# Nanobody changes against a peptidoglycan binding-like domain-containing protein

The target is a peptidoglycan binding-like domain-containing protein, possibly just one domain of it. The modeled site combines its N-terminal stretch with loops and helices further along the chain.

Target: MRKNTLPHRVTAAMAAGLLLAALPASAHASSPAPGPADPPASIPAAAGRTGAPAATAASETSGTADAFNGLDALDSRGLRVFQQRHGLPPTGRVDPATARLLTAATDGERHALFIEPSDLGPDQLANARTVIGVGKGADIPVRGQVIALMTAMQESTFVNHTIPVDNDSLGVFQQRPSMGWGTPEQITHVPTSAKSFYGVADFGRNPGLLQIDGWESMDAGRACQAVQRSARPDRYARWEAFARDLLEQEGPSVDPVG

Starting nanobody: EVQLQASGGGLVQAGGSLRLSCAASGSTFTFNTMAWYRQSPGKERELVAKSLGSHKIYADSVKGRFTISNDAAKNTVDLQMNSLKPEDTAVYYCNARLFYYDGGGPGALDVWGQGTQVTVSS

Predicted complex (target, then binder):
């Protein structure tokens, strides 16, 4: 028999004008989703592609533009997105203002600028293609698919963890059965887990992307966080350029998954 | 108690049309998701169409023929079924979901209506 009634305290709160259906940040944020992880060491550093020396000149406060020269020679989407997110013109060139921001960035933010879709192994790429395919099957706009790819990249680097890594977190989205994301079997089945992330699944107690008000116009990194409610909300945005590149590269050949 | 009331089923000739309607009662809140499912004898229940705010999802077998629409003011969801085929014969169920949090963590209200029979004769 399916439950058609709200718990008494939820009903009382609604009668008093306190709607508990919203996602109260304090209650959900206090139960850690696994903190977003940097990519595992198995993804090669991109240092050879830049040709630039390590930021050895970073000990000086002003002279770091040359330490990042190889980055602007790539004319990468990553650098333009980084600039745009920090309120700079998205030129793709390392000018003095950009160099100051790169010096102030975390190691993880800088590292993400050098990771390309070709750095994914075959199993990781297959999982990424499945996330794309589920998005297509649910008619999720490209922006929604980018958000899903950013999230899975940050959470697991598209590794489908079938054994808990942090608390009871599992799968490519590192979601916890104990937090209402579904059974371990549902979470570690990449197509099913992707449906849950997008908010098109028929199970679970957590809203997915399509239930997040304003997600289409929201900052993509904040949209990732709104679904995942992680302890490290600032770690998703670094993957936006990577996710867009990945979707552009793989998307045309991915069939919808029903 | 929240209840979903489905209506609009019946007997129709192949090629014809029907409009199913589902209304929520016992609540003033807007559901996050409203959907239509169907079940033929001996088969598992399958999704027909789902409305998630302005976003709509359709089963491949009904795309182009069925249209889901919702009216938040009336708290209703309708399914316009055109170009009906005998294969569309099934009991149709509406479903609504609302997500909430309380002191016990995340939860979902998941409400099912009684089925309404749709029969498409050849």
């Amino acid at each position: 028999m399916r439950k058609n009634t709200l718990p008494h305290r939820v009903t009382a709160a609604m009668a008093a004008g306190l709607l508990l259906a919203a996602l109260p940040a304090s209650a959900h944020a206090s139960s850690p989703a696994p903190g977003p992880a940097d990519p595992p060491a198995s993804i090669p550093a991109a240092a050879g592609r830049t040709g630039a020396p390590a930021a050895t000149a970073a000990s000086e406060t002003s002279g770091t533009a040359d330490a990042f020269n190889g980055l602007d020679a790539l004319d990468s989407r990553g650098l333009r997105v980084f600039q745009q997110r920090h309120g700079l013109p998205p030129t793709g060139r390392v000018d003095p203002a950009t160099a100051r921001l790169l010096t102030a960035a975390t190691d993880g933010e800088r590292h993400a600028l050098f990771i390309e879709p070709s750095d994914l192994g075959p199993d990781q790429l297959a999982n990424a293609r499945t996330v794309i395919g589920v998005g297509k099957g649910a008619d999720i706009p490209v922006r929604g698919q980018v958000i899903a790819l950013m999230t899975a990249m940050q959470e697991s680097t598209f590794v489908n963890h079938t054994i808990p890594v942090d608390n009871d977190s599992l799968g490519v989205f590192q979601q916890r059965p104990s937090m209402g994301w579904g059974t371990p079997e549902q979470i570690t089945h990449v197509p099913t887990s992707a449906k849950s992330f997008y908010g098109v699944a028929d199970f679970g107690r957590n809203p997915g992307l399509l239930q997040i008000d304003g997600w289409e116009s929201m900052d993509a990194g904040r949209a990732c966080q709104a679904v995942q409610r992680s302890a490290r909300p600032d770690r998703y945005a670094r993957w936006e350029a990577f996710a867009r590149d990945l979707l552009e590269q793989e998307g045309p050949s991915v069939d919808p998954v029903g | 108690e929240v209840q979903l009331q489905a209506s609009g089923g019946g007997l129709v000739q192949a090629g014809g049309s029907l409009r199913l309607s589902c209304a929520a009662s016992g609540s003033t809140f807007t559901f996050n998701t409203m959907a239509w499912y169907r079940q033929s004898p001996g088969k598992e229940r399958e999704l027909v169409a789902k409305s998630l705010g302005s976003h709509k999802i359709y089963a491949d077998s009904v795309k182009g023929r069925f249209t889901i629409s919702n009216d938040a003011a009336k708290n209703t969801v309708d399914l316009q079924m055109n170009s009906l085929k005998p294969e569309d014969t099934a009991v149709y169920y509406c479903n609504a979901r609302l997500f909430y949090y309380d002191g016990g963590g995340p939860g979902a209200l998941d409400v099912w209506g009684q089925g309404t029979q749709v029969t498409v004769s050849s």

All structures and binding effects here are computed, and none has been tested experimentally. Numbering is sequential along each chain, not an antibody scheme. Each step changes the best nanobody so far, called the template.

## Step 1: Phe29→Val

Per the model, binding after Phe29→Val moves neither up nor down. This CDR1 ring lies against the target's Leu6 and Met14. Valine keeps only Met14, so the ring appears dispensable. The template stays.

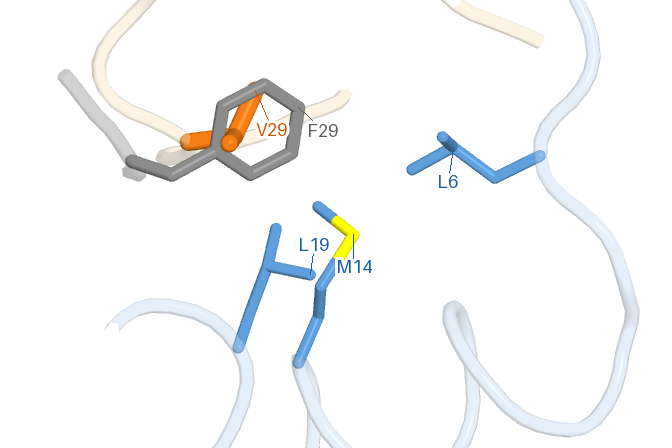
Phe29→Val near Leu6, Met14 and Leu19, with the old side chain gray, the new one orange and target residues blue. Throughout, dashed lines are the polar contacts of just the one model drawn; the text counts only contacts that most of the models share.

## Step 2: Arg97→Leu + Leu109→Asn

With Arg97→Leu + Leu109→Asn, the predicted hold is much looser. In CDR3, Arg97 hydrogen-bonds to the target's Gly204 backbone, and Leu109 rests on its Asn4, Thr5 and Leu6. The pair removes a hydrogen-bond donor and a greasy surface, and no reliable pose emerges. Either loss could be responsible.

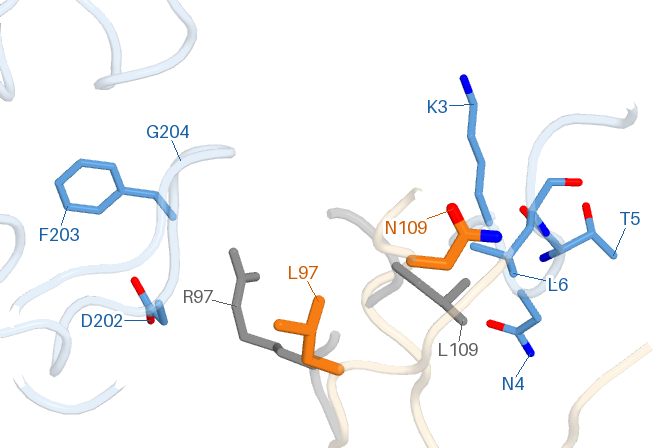
Arg97→Leu + Leu109→Asn overlaid on the earlier pose, near target residues 3–6 and 202–204.

## Step 3: Asp102→Pro

The model suggests that Asp102→Pro leaves affinity lower. This CDR3 aspartate forms a salt bridge with the target's Arg9 and touches its Val10. Proline, uncharged and rigid, makes no lasting contact. The pose shifts, and the binder's Phe29 and Tyr100 lose target Leu6.

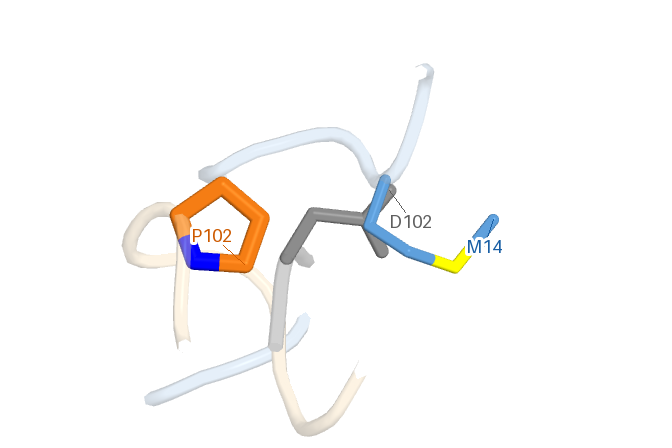
Asp102→Pro near target Met14, with the old binder overlaid on the new pose.

## Step 4: Phe99→Leu

Expect Phe99→Leu to make binding much weaker. The CDR3 ring sits against the target's Arg205, Asn206, Pro207 and Gln211. With leucine the binder docks differently, meeting target Ile115 instead. Hydrophobicity alone apparently cannot replace a broad, flat ring.

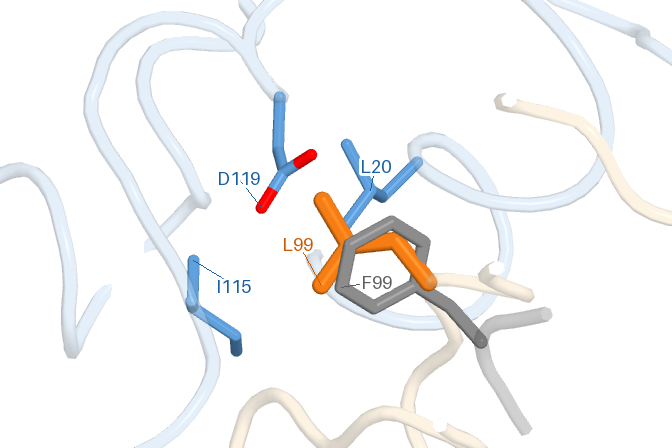
Phe99→Leu near target Leu20, Ile115 and Asp119, with the old binder overlaid on the new pose.

## Step 5: Gly105→Gln

Modeled binding moves upward after Gly105→Gln. The CDR3 glycine has no stable contact, and glutamine only grazes the target's Arg205. As the pose shifts, binder Phe29 trades target Met14 for Val10 and Ala12, and binder Ile57 loses target Ala138. These contacts don't clearly explain the gain, though replacing glycine may steady the loop. Gln105 joins the template.

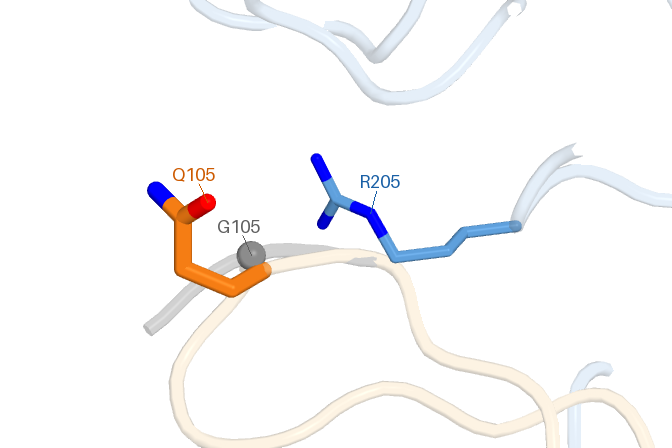
Gly105→Gln beside target Arg205.

## Step 6: Leu52→Thr + Tyr100→Val

Leu52→Thr + Tyr100→Val gives a looser computed hold. In CDR2, threonine preserves leucine's contact with target Leu210 and adds a hydrogen bond to Gln211. In CDR3, valine loses tyrosine's contacts with target Leu6, Pro7 and Val10, and the pose shifts. The missing ring is the likelier cause, but neither change is tested alone.

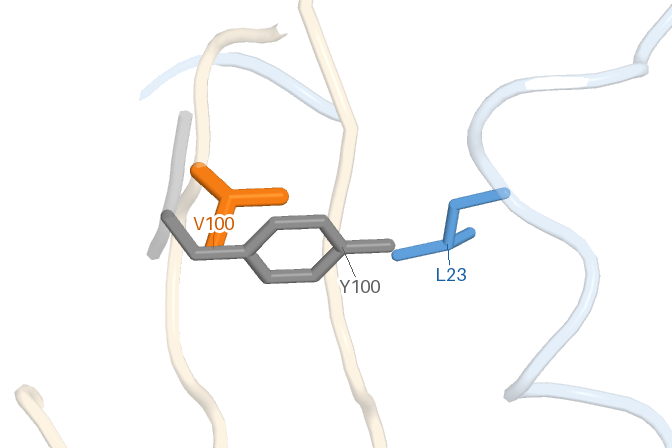
Tyr100→Val near target Leu23, with the old binder overlaid on the new pose.

## Step 7: Ile57→Leu + Ala108→Val

The model puts affinity higher with Ile57→Leu + Ala108→Val. In CDR2, isoleucine touches only the target's Val200, while leucine, branching further from the backbone, also reaches Ala138. In CDR3, valine keeps alanine's contact with target Arg205. Binder Arg97 also switches a hydrogen bond from the target's Asp202 backbone to Ala201. The credit can't be divided, and both changes carry forward.

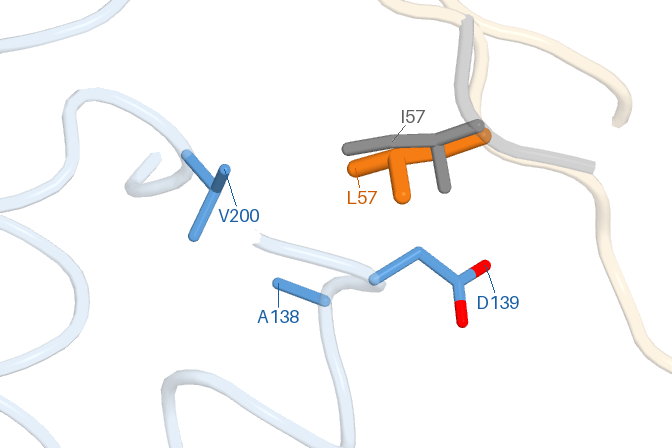
Ile57→Leu beside target Ala138, Asp139 and Val200.

## Step 8: Val108→Gln + Val111→Asn

There is reason to expect weaker binding from Val108→Gln + Val111→Asn. These CDR3 valines lean on the target's Arg205 and Asn4, respectively. Gln108 merely brushes target Gly204, Asn111 makes no steady contact, and the shifted binder loses the backbone pairing between its Val2 and target Asn4. Nonpolar side chains seem preferable at one or both positions.

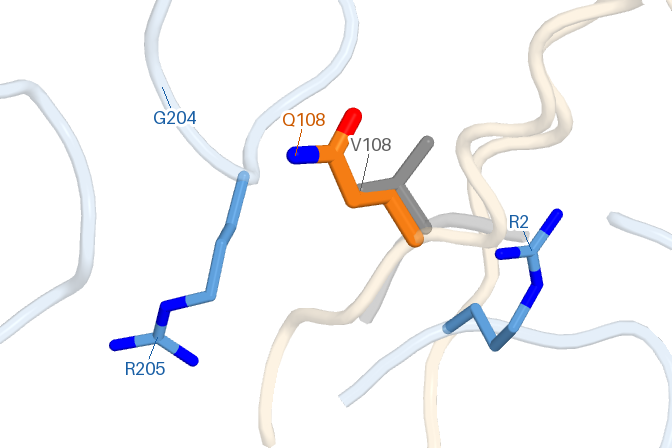
Val108→Gln near target Arg2, Gly204 and Arg205.

## Step 9: Leu57→Arg + Val111→Ile

Predicted binding moves downward after Leu57→Arg + Val111→Ile. Isoleucine retains valine's contact with target Asn4. Arginine keeps target Ala138 and hydrogen-bonds to the Gly137 backbone, but gives up Val200. That lost hydrophobic contact is a plausible cause, though the pairing leaves doubt.

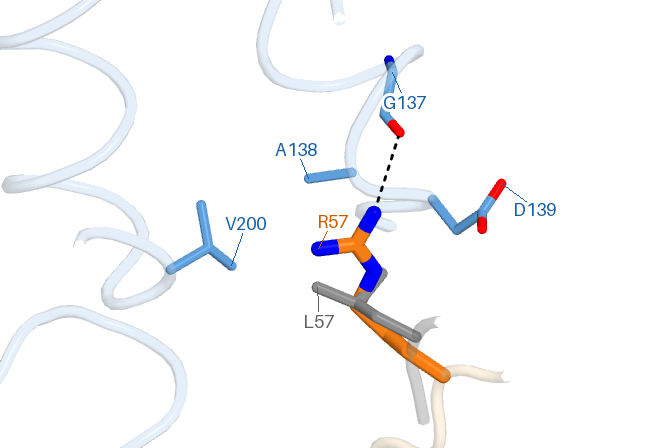
Leu57→Arg beside target Gly137, Ala138, Asp139 and Val200.

## Step 10: Leu57→Phe

With Leu57→Phe, the modeled hold is looser. Phenylalanine also keeps the target's Ala138 and loses Val200. Since the ring is hydrophobic too, shape probably matters here.

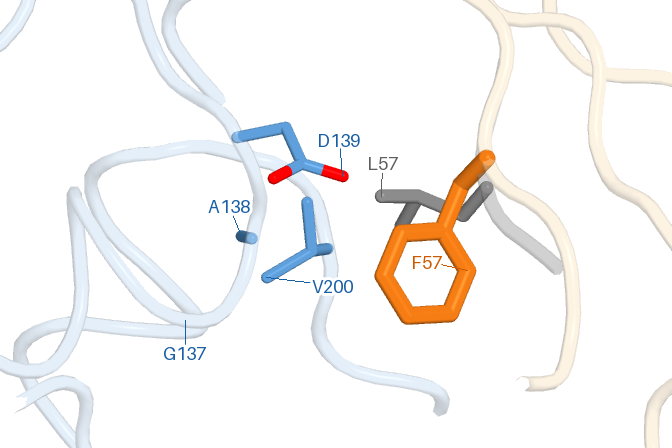
Leu57→Phe beside target Gly137, Ala138, Asp139 and Val200.

## Step 11: Leu98→Phe + Tyr101→Arg

The model suggests that Leu98→Phe + Tyr101→Arg raises affinity. In CDR3, Leu98 touches the target's Leu6, and the larger phenylalanine adds Met14. Tyr101 pairs backbones with target Thr11 and contacts Ala13 and Arg229. Arginine keeps only Arg229, despite the like charge, and hydrogen-bonds to target Asn206. Binder Asp102 also regains its salt bridge to target Arg9. Any of these could contribute, and both changes enter the template.

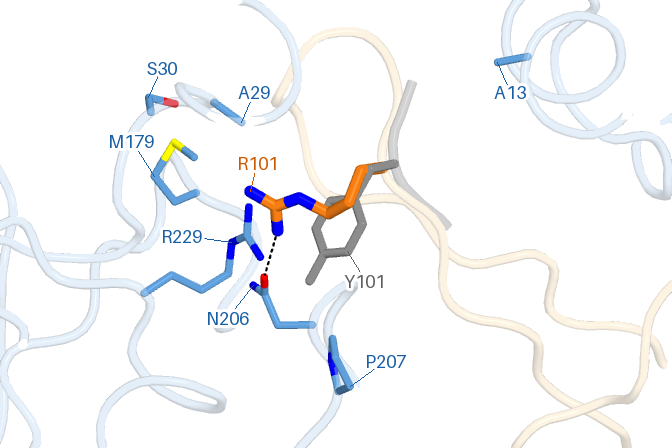
Tyr101→Arg among target residues including Ala13, Asn206, Pro207 and Arg229.

## Step 12: Leu52→Tyr

Leu52→Tyr is expected to weaken binding sharply. Leucine rests on the target's Leu210, whereas tyrosine just skims Ser118 in a shifted pose. Binder Lys50 and Leu57 lose target Val200, and binder His55 loses target Ile140. The ring is probably too bulky.

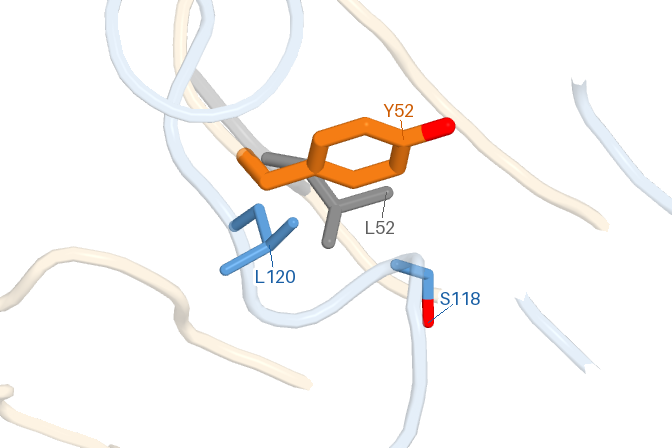
Leu52→Tyr near target Ser118 and Leu120, with the old binder overlaid on the new pose.

## Step 13: Leu57→Glu + Tyr100→Arg

Per the model, binding falls steeply after Leu57→Glu + Tyr100→Arg. Leucine's contacts with target Ala138 and Val200 disappear, as do tyrosine's with Leu6, Pro7 and Val10, and the pose shifts. Both changes put charge against nonpolar surface, so either could be costly.

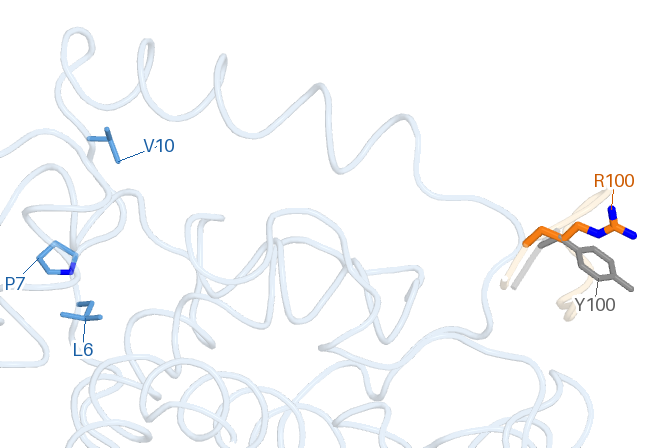
Tyr100→Arg beside target Leu6, Pro7 and Val10.

## Step 14: Phe99→Asn

Phe99→Asn makes the predicted hold far looser. With a small amide replacing the ring against target residues 205–207 and Gln211, no dependable pose is found. Together with the leucine result, this points to the ring as an anchor.

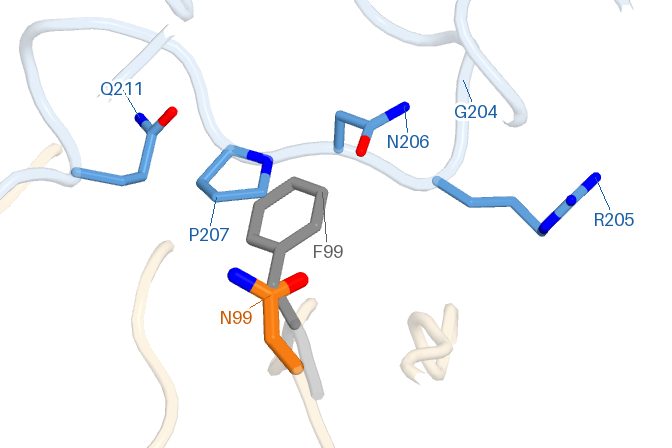
Phe99→Asn overlaid on the earlier pose, near target residues 204–207 and Gln211.

## Step 15: Phe29→Val + Leu52→Ile

Computed affinity stays about where it was with Phe29→Val + Leu52→Ile. Valine again keeps target Met14 and drops Leu6. Isoleucine retains target Leu210 and adds Val200 and Gln211, while binder Phe98 loses target Met14. Both positions seem to tolerate these aliphatic replacements, but the template stays.

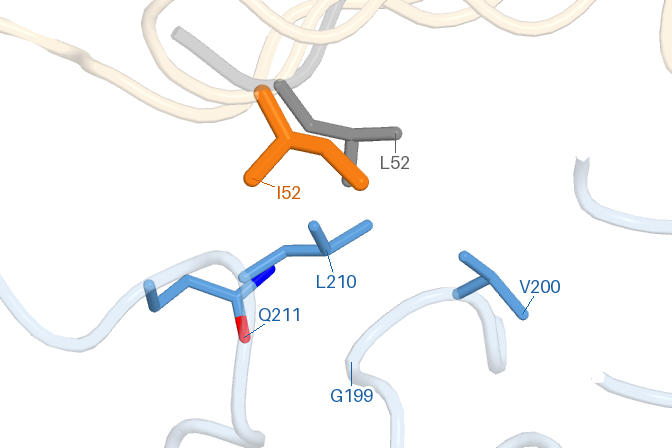
Leu52→Ile beside target Gly199, Val200, Leu210 and Gln211.

## Step 16: Leu57→Thr + Asp102→Ser

Expect much weaker binding from Leu57→Thr + Asp102→Ser. Threonine loses the target's Ala138 and Val200, serine loses Val10 and the Arg9 salt bridge, and the pose shifts. These short polar side chains presumably supply neither the packing nor the charge, though their separate costs are unknown.

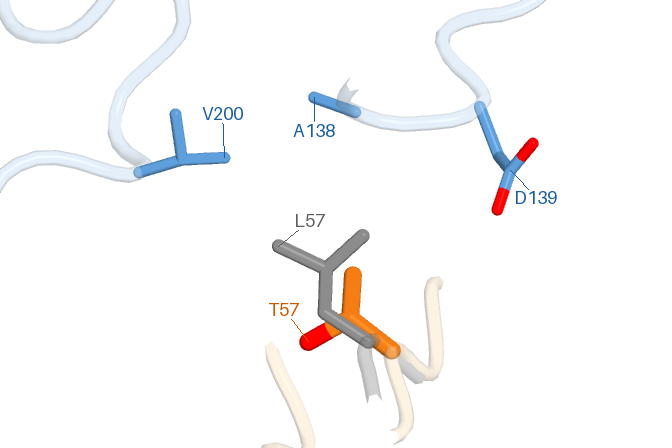
Leu57→Thr beside target Ala138, Asp139 and Val200.

## Step 17: His55→Lys + Gly107→Tyr

Modeled binding drops sharply after His55→Lys + Gly107→Tyr. In CDR2, histidine hydrogen-bonds to the target's Ala138 backbone and nestles against Asp139, Ile140 and Leu210, while lysine finds no stable partner. In CDR3, glycine grazes target Arg205, while tyrosine meets the target's Asp107 and His111 in a different pose. Either the lost histidine or the added bulk could displace the binder.

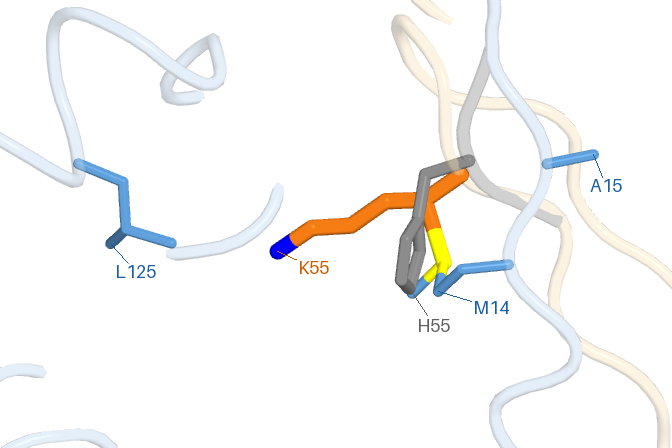
His55→Lys near target Met14, Ala15 and Leu125, with the old binder overlaid on the new pose.

## The resulting design

The best design is the template from step 11, carrying Ile57→Leu + Leu98→Phe + Tyr101→Arg + Gly105→Gln + Ala108→Val. It is predicted to bind far better than the start, with a confidently modeled interface.

Final nanobody: EVQLQASGGGLVQAGGSLRLSCAASGSTFTFNTMAWYRQSPGKERELVAKSLGSHKLYADSVKGRFTISNDAAKNTVDLQMNSLKPEDTAVYYCNARFFYRDGGQPGVLDVWGQGTQVTVSS

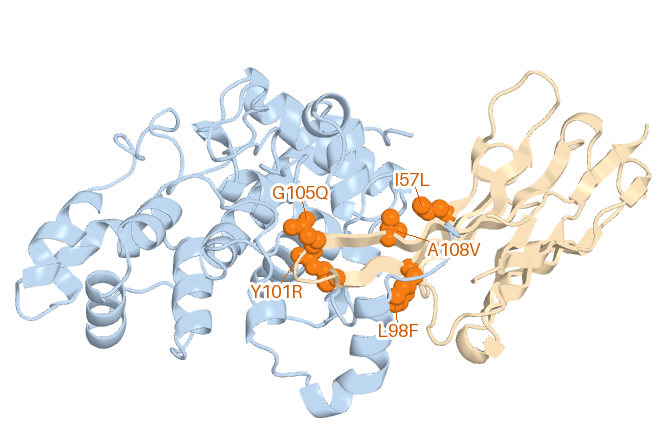
The final complex, with the target pale blue, the binder pale orange and changed side chains as orange spheres.

## What this target wants

The predictions favor a CDR3 that bridges two target surfaces. Against target residues 201–211, the clearest requirement is the binder's Phe99 ring, accompanied by hydrogen bonds from Arg97 and Arg101 and packing from Val108. Against the target's N-terminal stretch, they favor rings at binder positions 98 and 100, an acid at 102 facing target Arg9, and aliphatic side chains at 109 and 111. Among these, only positions 99 and 102 are tested alone. Glutamine beats glycine at 105, for unclear reasons.

In CDR2, the models favor leucine or isoleucine at 52 against target Leu210, leucine at 57 spanning target Ala138 and Val200, and, more tentatively, histidine at 55. CDR1 position 29 accepts phenylalanine or valine.

The predictions argue against removing the ring at 99 or the acid at 102, and against placing rings at 52 or 57. Polar or charged replacements at 57 also fare poorly, though they appear only in paired changes.